# Tuning a minibinder against a Phaeodactylibacter DUF2147 protein

The target was a DUF2147 domain-containing protein from Phaeodactylibacter.

Target sequence: MMKYSGLPVLLFFLIPVAAAAQYDFSGSWAGKLTQNEGGYTPEYDFELYLVQKGKHITGRSYVKTGRIHAVMELHGEVVDGKWVNLTETRILDNWKYDDMDWCYKTIRLRLFTDGKRQRLEGGWSGTTGSHADCVPGEISLAKQVPRA

Starting binder: QQQQRLDLSGLTEEERAVIREELRKAEEEMSDEGINAYRRRFRQAVQEAKKKKGGPPSAKEILNILLNTLAEFR

The predicted pose of the binder on its target:
């Protein structure tokens, strides 16, 4: 009596797609944030402090140039394994001139690995607290190694 | 980050360098309250010049206003 060989399809469905959490965005990232022509200044020191749980990210950003600075709360998600989308939600601490506003940034970064070094590269856009559009720019960061 | 920008396209690189150095000194010398008071006075002076002229000040006029206003705060 001949039996059907329908079991190969079931084996294929049992192979786990273990691509989840292949990349870990957790940690400290430092580098530069730029702003295109028309913004307040072309370049800021920029840092991200991220905690990843599954596809979800929480953390803080830090932006500084001269005496102006801000620490902002953010959240985000991993997209397509190598991308992260981040949204700044509120200012935790800052100082600025009275005649300027901070941008609440929407950030999209891709992970690049070169040997042991890891970088995040991408762009940002945003709005002020009064919902005016900010001049957008780019972000380039390197993962920081903890001090010995 | 956002603020109103001034049109300084008519200045030479030497003149822009003067602005950068004077603003750098102000950042070192002034308190947080002082630099905000300076920035308010500067904006007022630009508006006064605009009203008197009947139009926007030239880049040279803005440079002179900047230097004169900084001198008031030194």
């Amino acid at each position: 009596m001949m039996k059907y060989s329908g079991l190969p399809v079931l084996l294929f469905f049992l192979i786990p797609v273990a691509a989840a959490a292949q990349y870990d965005f957790s940690g400290s990232w430092a580098g530069k944030l730029t702003q295109n022509e028309g913004g307040y200044t072309p370049e800021y020191d920029f840092e991200l402090y991220l905690v990843q749980k599954g596809k979800h990210i929480t953390g803080r950003s830090y932006v500084k140039t001269g005496r102006i600075h801000a620490v902002m709360e953010l959240h985000g998600e991993v997209v397509d394994g190598k991308w992260v989308n981040l949204t700044e939600t509120r200012i935790l601490d800052n100082w600025k001139y009275d005649d300027m506003d901070w941008c609440y940034k929407t950030i999209r970064l891709r992970l690049f690995t070169d040997g042991k070094r890891q970088r995040l590269e991408g762009g940002w856009s945003g709005t002020t607290g009064s919902h005016a559009d900010c001049v957008p720019g780019e972000i380039s960061l390197a993962k920081q190694v903890p001090r010995a | 980050q956002q603020q109103q920008r001034l049109d300084l396209s008519g200045l030479t690189e030497e003149e822009r360098a003067v602005i950068r150095e004077e603003l750098r000194k102000a950042e070192e010398e002034m308190s947080d309250e002082g630099i905000n008071a300076y920035r308010r006075r500067f904006r007022q002076a630009v508006q006064e010049a605009k009203k008197k002229k009947g139009g926007p000040p030239s880049a040279k006029e803005i440079l002179n206003i900047l230097l004169n206003t900084l001198a008031e705060f030194r």

All structures and outcomes here were predicted rather than measured, so real binding may differ.

## Mutant 1

Changing the binder's aspartate 32 to asparagine and alanine 71 to lysine raised predicted affinity, and this mutant became the parent sequence. In helix 2, residue 32 traded a salt bridge with the target's Arg67 for a hydrogen bond, and still leaned on target Trp95 without hydrogen bonding to it. Lys71 stayed outside the interface. These contacts did not readily explain the gain.

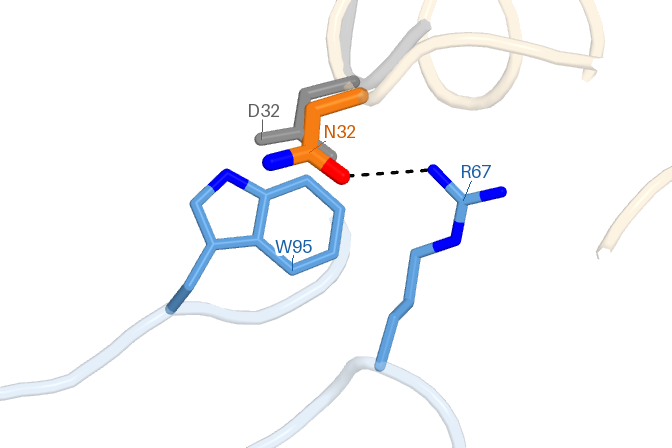
Aspartate 32 (gray) to asparagine (orange), with target Arg67 and Trp95 (blue). Each close-up shows one of several predicted models, with close polar atoms joined by dashes; some don't hold up in repeat predictions, and the text doesn't count them.

## Mutant 2

Glutamine 2 to isoleucine, asparagine 32 back to aspartate and arginine 43 to valine ranked far worse. The binder could not be placed reliably, perhaps partly because valine could not replace Arg43's salt bridge to target Asp99.

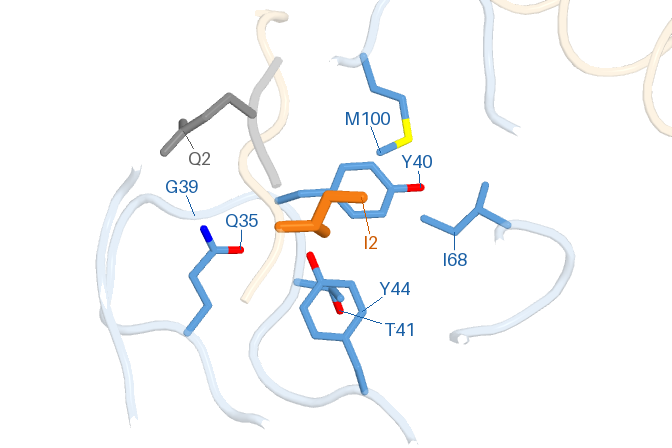
Glutamine 2 to isoleucine, overlaid on the earlier pose near target Tyr40 and Met100.

## Mutant 3

With alanine 26 to tyrosine, methionine 30 to tryptophan and arginine 39 to valine, predicted affinity fell sharply. The pose became uncertain. Two bulky rings may have crowded the target's Arg67, while valine removed the charge that had paired with its Asp99.

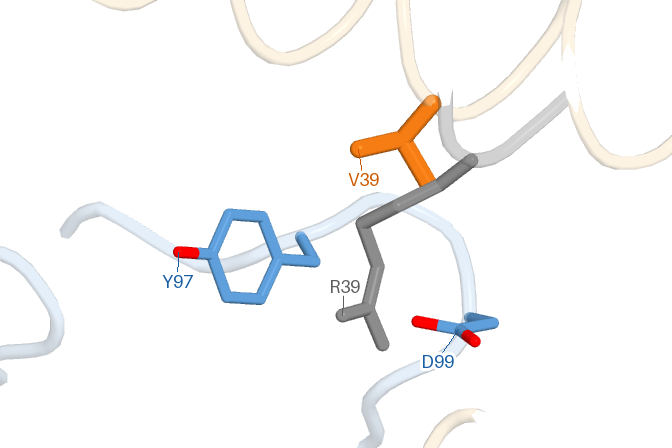
Arginine 39 to valine, with target Tyr97 and Asp99.

## Mutant 4

Glutamine 2 to isoleucine, glutamine 4 to serine, glutamate 28 to glutamine and asparagine 68 to alanine scored above the parent sequence and were kept.

The pose shifted, and binder Gln3 took over residue 2's backbone pairing with target Asp101. Ile2 settled among the target's Tyr40, Tyr44, Lys96, Met100 and Trp102, largely nonpolar surroundings that plausibly suited it. Binder Gln1 gained contacts with target Val63 and Lys105. The other substituted residues made little or no contact.

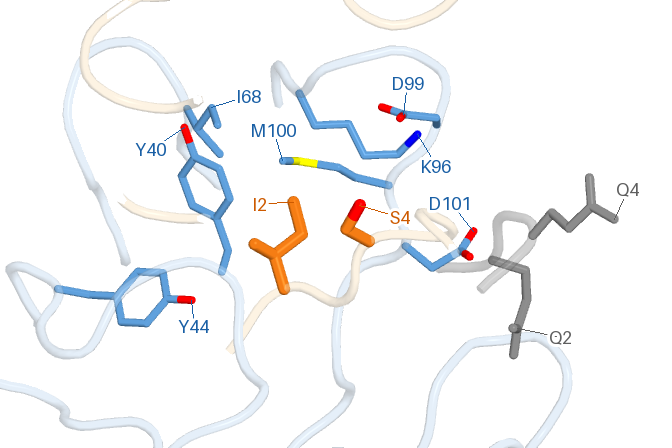
Glutamine 2 to isoleucine and glutamine 4 to serine, overlaid near target Tyr40 and Met100.

## Mutant 5

Glutamine 3 to tryptophan, arginine 5 to lysine, asparagine 32 to lysine and arginine 39 to tryptophan were predicted to be very harmful together. No dependable complex emerged. Lys32 may have repelled the target's Arg67, and Trp39 could not form a salt bridge with its Asp99.

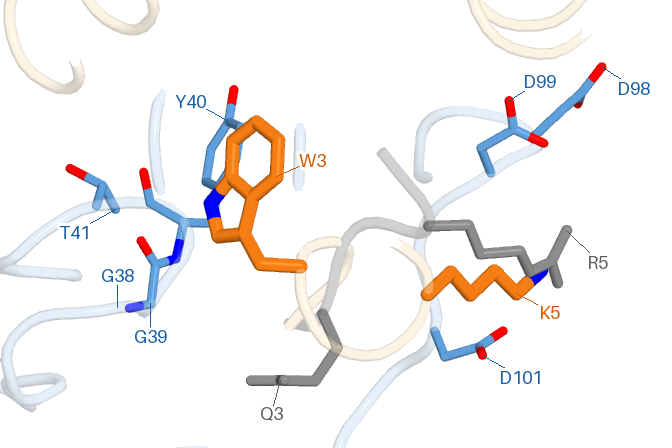
Glutamine 3 to tryptophan and arginine 5 to lysine, with target Asp99 and Asp101.

## Mutant 6

Glutamine 3 to leucine plus asparagine 36 to lysine scored far below the parent sequence. The binder's position was unresolved. The original amides had hydrogen bonded to the target's Gln35, Val135 and Asp98, and disturbing those bonds may have been costly.

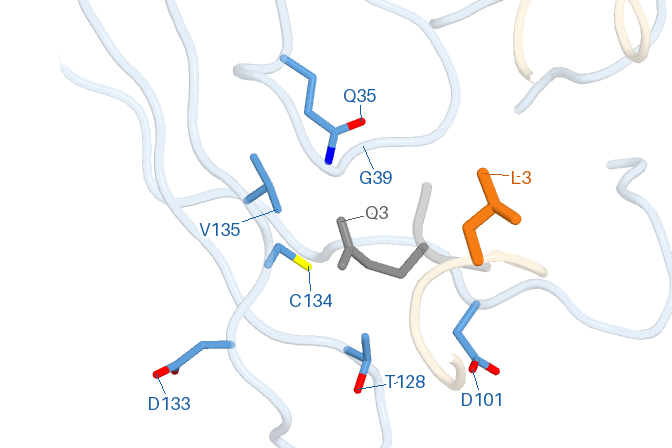
Glutamine 3 to leucine, overlaid on the earlier pose near target Gln35 and Val135.

## Mutant 7

After glutamine 1 to lysine and arginine 20 to glutamine, predicted affinity fell steeply, leaving the pose in doubt. Gln1 had hydrogen bonded to target Lys105, where another lysine might be repelled. Gln20 also lacked the charge for the earlier salt bridge to target Glu37.

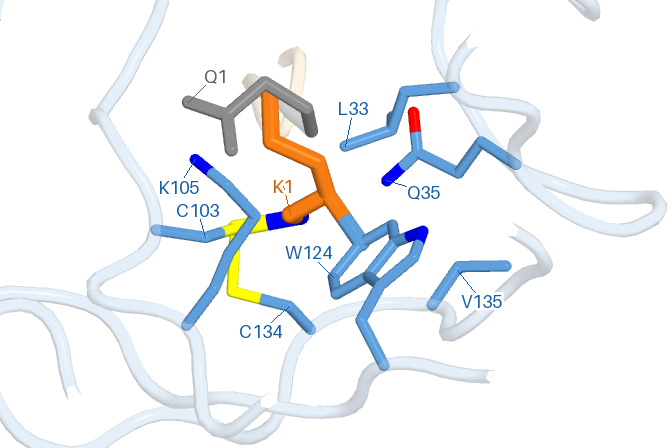
Glutamine 1 to lysine, with target Lys105 and Trp124.

## Mutant 8

Glutamine 3 to asparagine, isoleucine 35 to phenylalanine and arginine 40 to lysine ranked better, giving a new parent sequence. The shorter Asn3 stayed paired with target Asp101 and hydrogen bonded to the target backbone at Asp133 instead of Val135. Phe35 lay against target Tyr97, Ile2 reached target Ile68, and Lys40 made no lasting contact. Either the strand's fit or the aromatic packing could have helped.

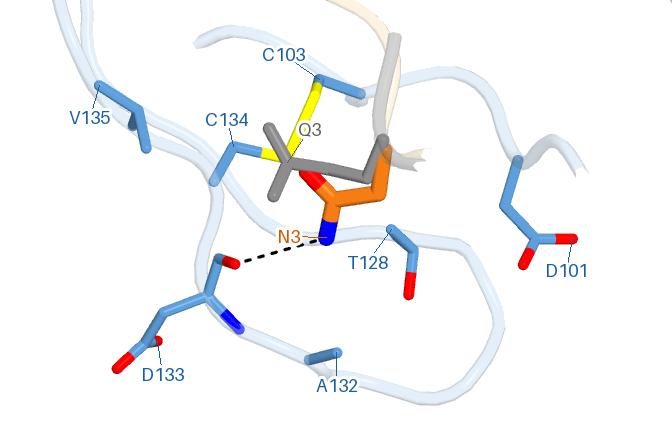
Glutamine 3 to asparagine, with target Asp101, Asp133 and Val135.

## Mutant 9

Glutamate 13 to isoleucine, asparagine 32 to leucine and phenylalanine 35 to asparagine proved far inferior by the score. Without a trustworthy pose the cause was unclear, but Leu32 had no side-chain hydrogen bond to offer the target's Arg67, and Asn35 no ring for its Tyr97.

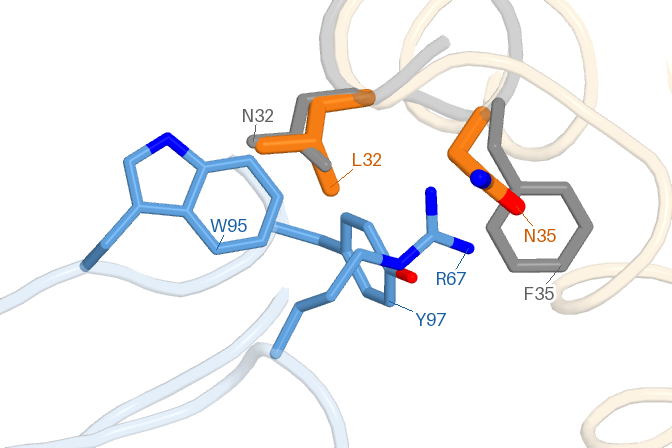
Asparagine 32 to leucine and phenylalanine 35 to asparagine, with target Arg67 and Tyr97.

## Mutant 10

Arginine 16 to glutamine and arginine 20 to tyrosine, both in helix 1, ranked much worse. Tyr20 found the target's Tyr40, but residue 16 lost its salt bridge to target Glu37, and Ser4 its hydrogen bond to target Asp99. A new bridge from Arg43 to that aspartate apparently did not compensate.

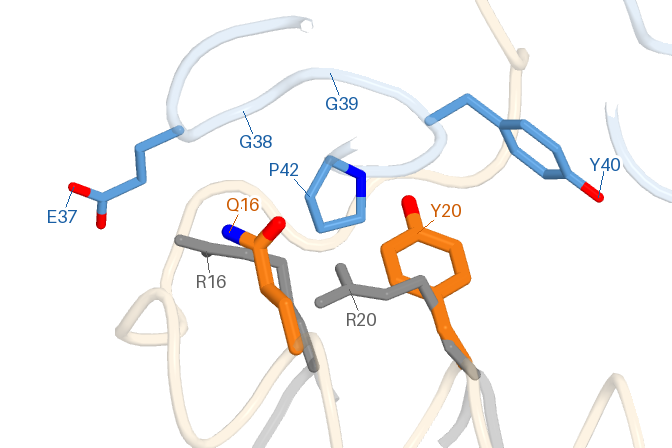
Arginine 16 to glutamine and arginine 20 to tyrosine, with target Glu37 and Tyr40.

## Mutant 11

Arginine 24 to aspartate, asparagine 36 to aspartate, arginine 43 to alanine and proline 57 to leucine lowered predicted affinity greatly. Asp36 brought negative charge beside the target's Asp98 and Asp99, making repulsion a likely contributor, even though Lys40 gained a salt bridge there.

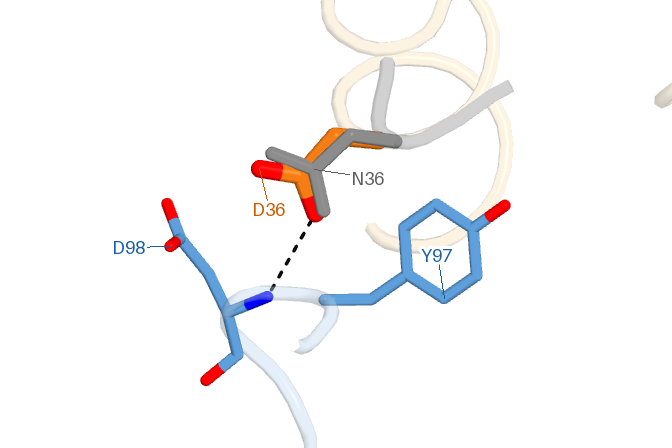
Asparagine 36 to aspartate, with target Tyr97 and Asp98.

## Mutant 12

Arginine 5 to lysine with leucine 6 to histidine scored far below the parent sequence and yielded no convincing pose. Arg5 had formed a salt bridge with the target's Asp101, while Leu6 only grazed its Asp99. Those contacts did not reveal which loop substitution mattered.

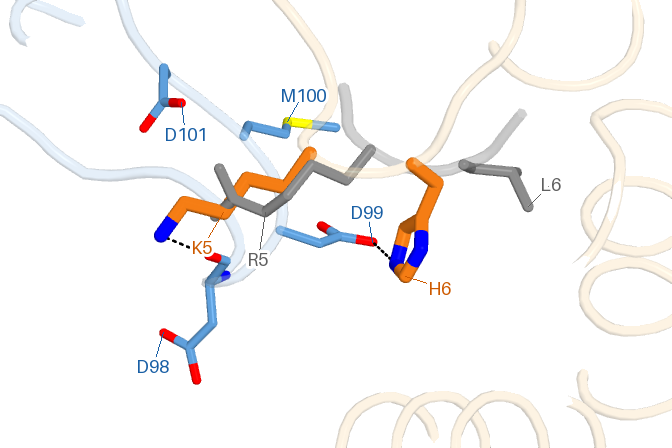
Arginine 5 to lysine and leucine 6 to histidine, with target Asp99 and Asp101.

## Mutant 13

Isoleucine 2 to phenylalanine, arginine 5 to glutamine, asparagine 32 to isoleucine and phenylalanine 35 to tyrosine were predicted to be strongly harmful. Phe2 occupied the same pocket, but neighboring Gln1 lost contacts with target Gln35, Tyr44 and Val63, suggesting the ring displaced it. Residue 5's salt bridge to target Asp101 and residue 32's hydrogen bond to target Arg67 also disappeared.

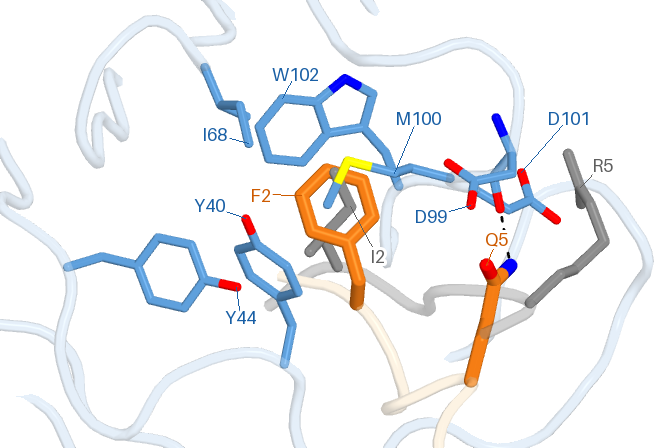
Isoleucine 2 to phenylalanine and arginine 5 to glutamine, with target Tyr44 and Asp101.

## Mutant 14

Glutamate 13 to isoleucine, glutamate 27 to arginine and asparagine 36 to phenylalanine ranked far worse. The modelled complex was unreliable. Arg27 may have repelled the target's Arg67, and Phe36 could not reproduce asparagine's hydrogen bonds to its Asp98.

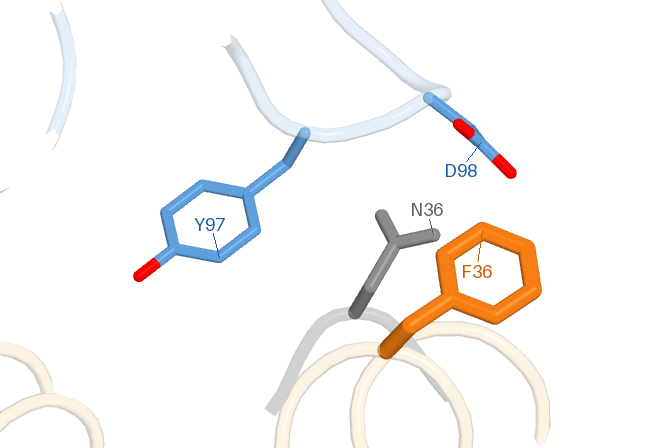
Asparagine 36 to phenylalanine, overlaid on the earlier pose near target Tyr97 and Asp98.

## Mutant 15

Isoleucine 2 to valine and asparagine 3 to tyrosine caused a large fall in predicted affinity. No clear binding mode remained. Valine may have underfilled the nonpolar pocket, while tyrosine may have been too large beside target Thr128 and Asp133.

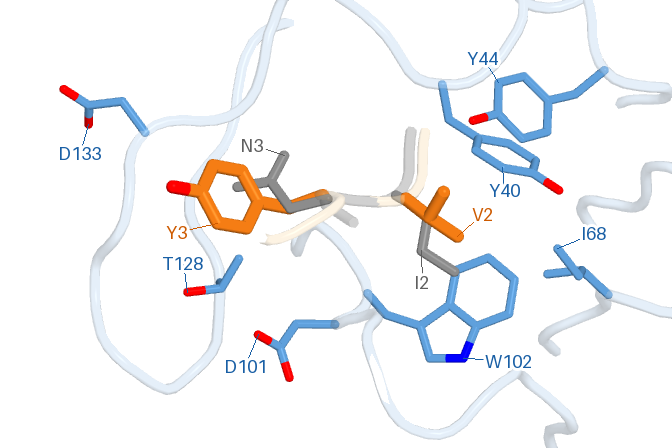
Isoleucine 2 to valine and asparagine 3 to tyrosine, with target Trp102 and Asp133.

## Mutant 16

Glutamine 1 to tyrosine, isoleucine 2 to valine and asparagine 3 to aspartate were markedly inferior by the score. Backbone pairing survived, but hydrogen bonds to the target's Lys105 and Asp133 vanished, and Val2 no longer reached its Tyr40 or Lys96. Pairing alone was apparently insufficient.

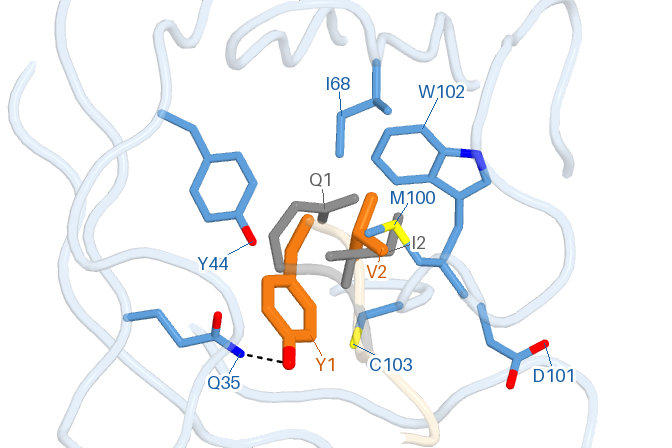
Glutamine 1 to tyrosine and isoleucine 2 to valine, with target Trp102 and Cys103.

## Mutant 17

With asparagine 3 to histidine, arginine 16 to histidine and arginine 39 to methionine, the binder ranked much worse. His3 preserved most of asparagine's contacts, so the lost salt bridges from residue 16 to target Glu37 and residue 39 to target Asp99 seemed likelier causes.

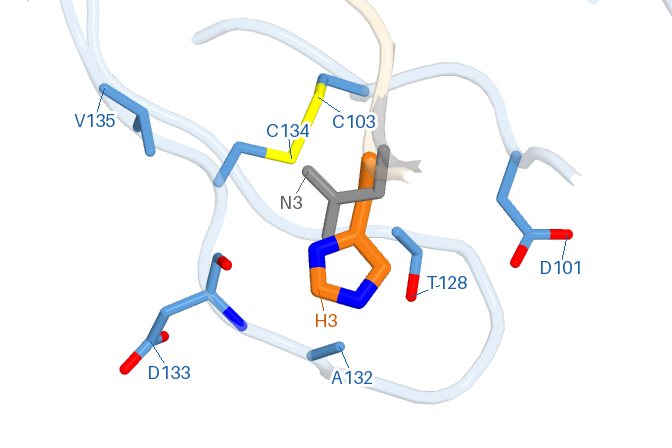
Asparagine 3 to histidine, with target Thr128, Ala132 and Asp133.

## Mutant 18

Isoleucine 2 to arginine, leucine 6 to lysine and arginine 20 to tryptophan scored far below the parent sequence. The placement was too uncertain to interpret, although burying a charge in Ile2's largely nonpolar pocket would probably be unfavorable.

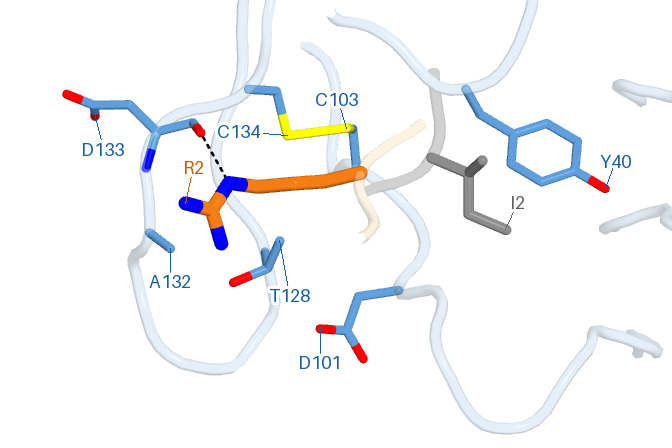
Isoleucine 2 to arginine, with target Tyr40 and Asp101.

## Mutant 19

Arginine 5 to lysine, arginine 43 to valine and glutamine 44 to glutamate were predicted to be helpful and were retained. Lys5 gave up the salt bridge to target Asp101 but kept its backbone bond to target Asp99, against which Val43 now rested. Binder Glu13 gained a hydrogen bond to target Gly38, while Glu44 made no stable contact.

The new contacts may have outweighed the loss. Lys5 and Val43 had each appeared in much poorer mutants, so those results were not verdicts on the individual substitutions.

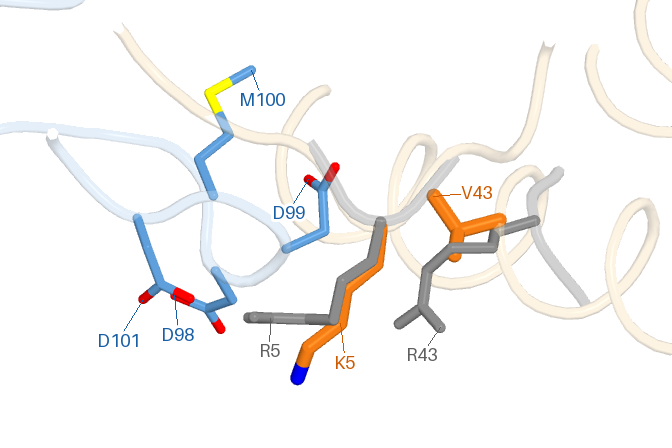
Arginine 5 to lysine and arginine 43 to valine, with target Asp99 and Asp101.

## What the predictions favored

Mutant 19 was the best design, ranking far better than the start and building on mutants 1, 4 and 8.

Final binder: QINSKLDLSGLTEEERAVIREELRKAEQEMSNEGFNAYRKRFVEAVQEAKKKKGGPPSAKEILNILLATLKEFR

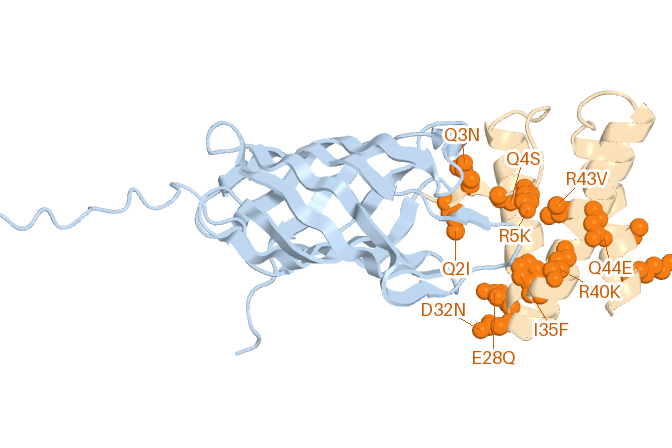
The final complex, with the target pale blue, the binder pale orange and side chains that differ from the start as orange spheres.

Substitutions always came in groups, so preferences at single positions remain inferences. The predictions favored a closely fitted N-terminal segment, paired through its backbone with target Asp99, Asp101 and Cys103. It did best with glutamine at position 1 to hydrogen bond with target Lys105, isoleucine at 2 for the pocket around target Met100 and Trp102, and a small amide at 3. Mutants with positive charges or aromatic rings at these positions all fared poorly.

In helix 2, the predictions favored neutral amides at 32 and 36 for the target's Arg67 and Asp98, phenylalanine at 35 against its Tyr97, and arginine at 39 for its Asp99. They argued against removing the binder's Arg16 or Arg39, placing positive charge beside target Arg67, or putting an acid at position 36, next to target Asp98 and Asp99.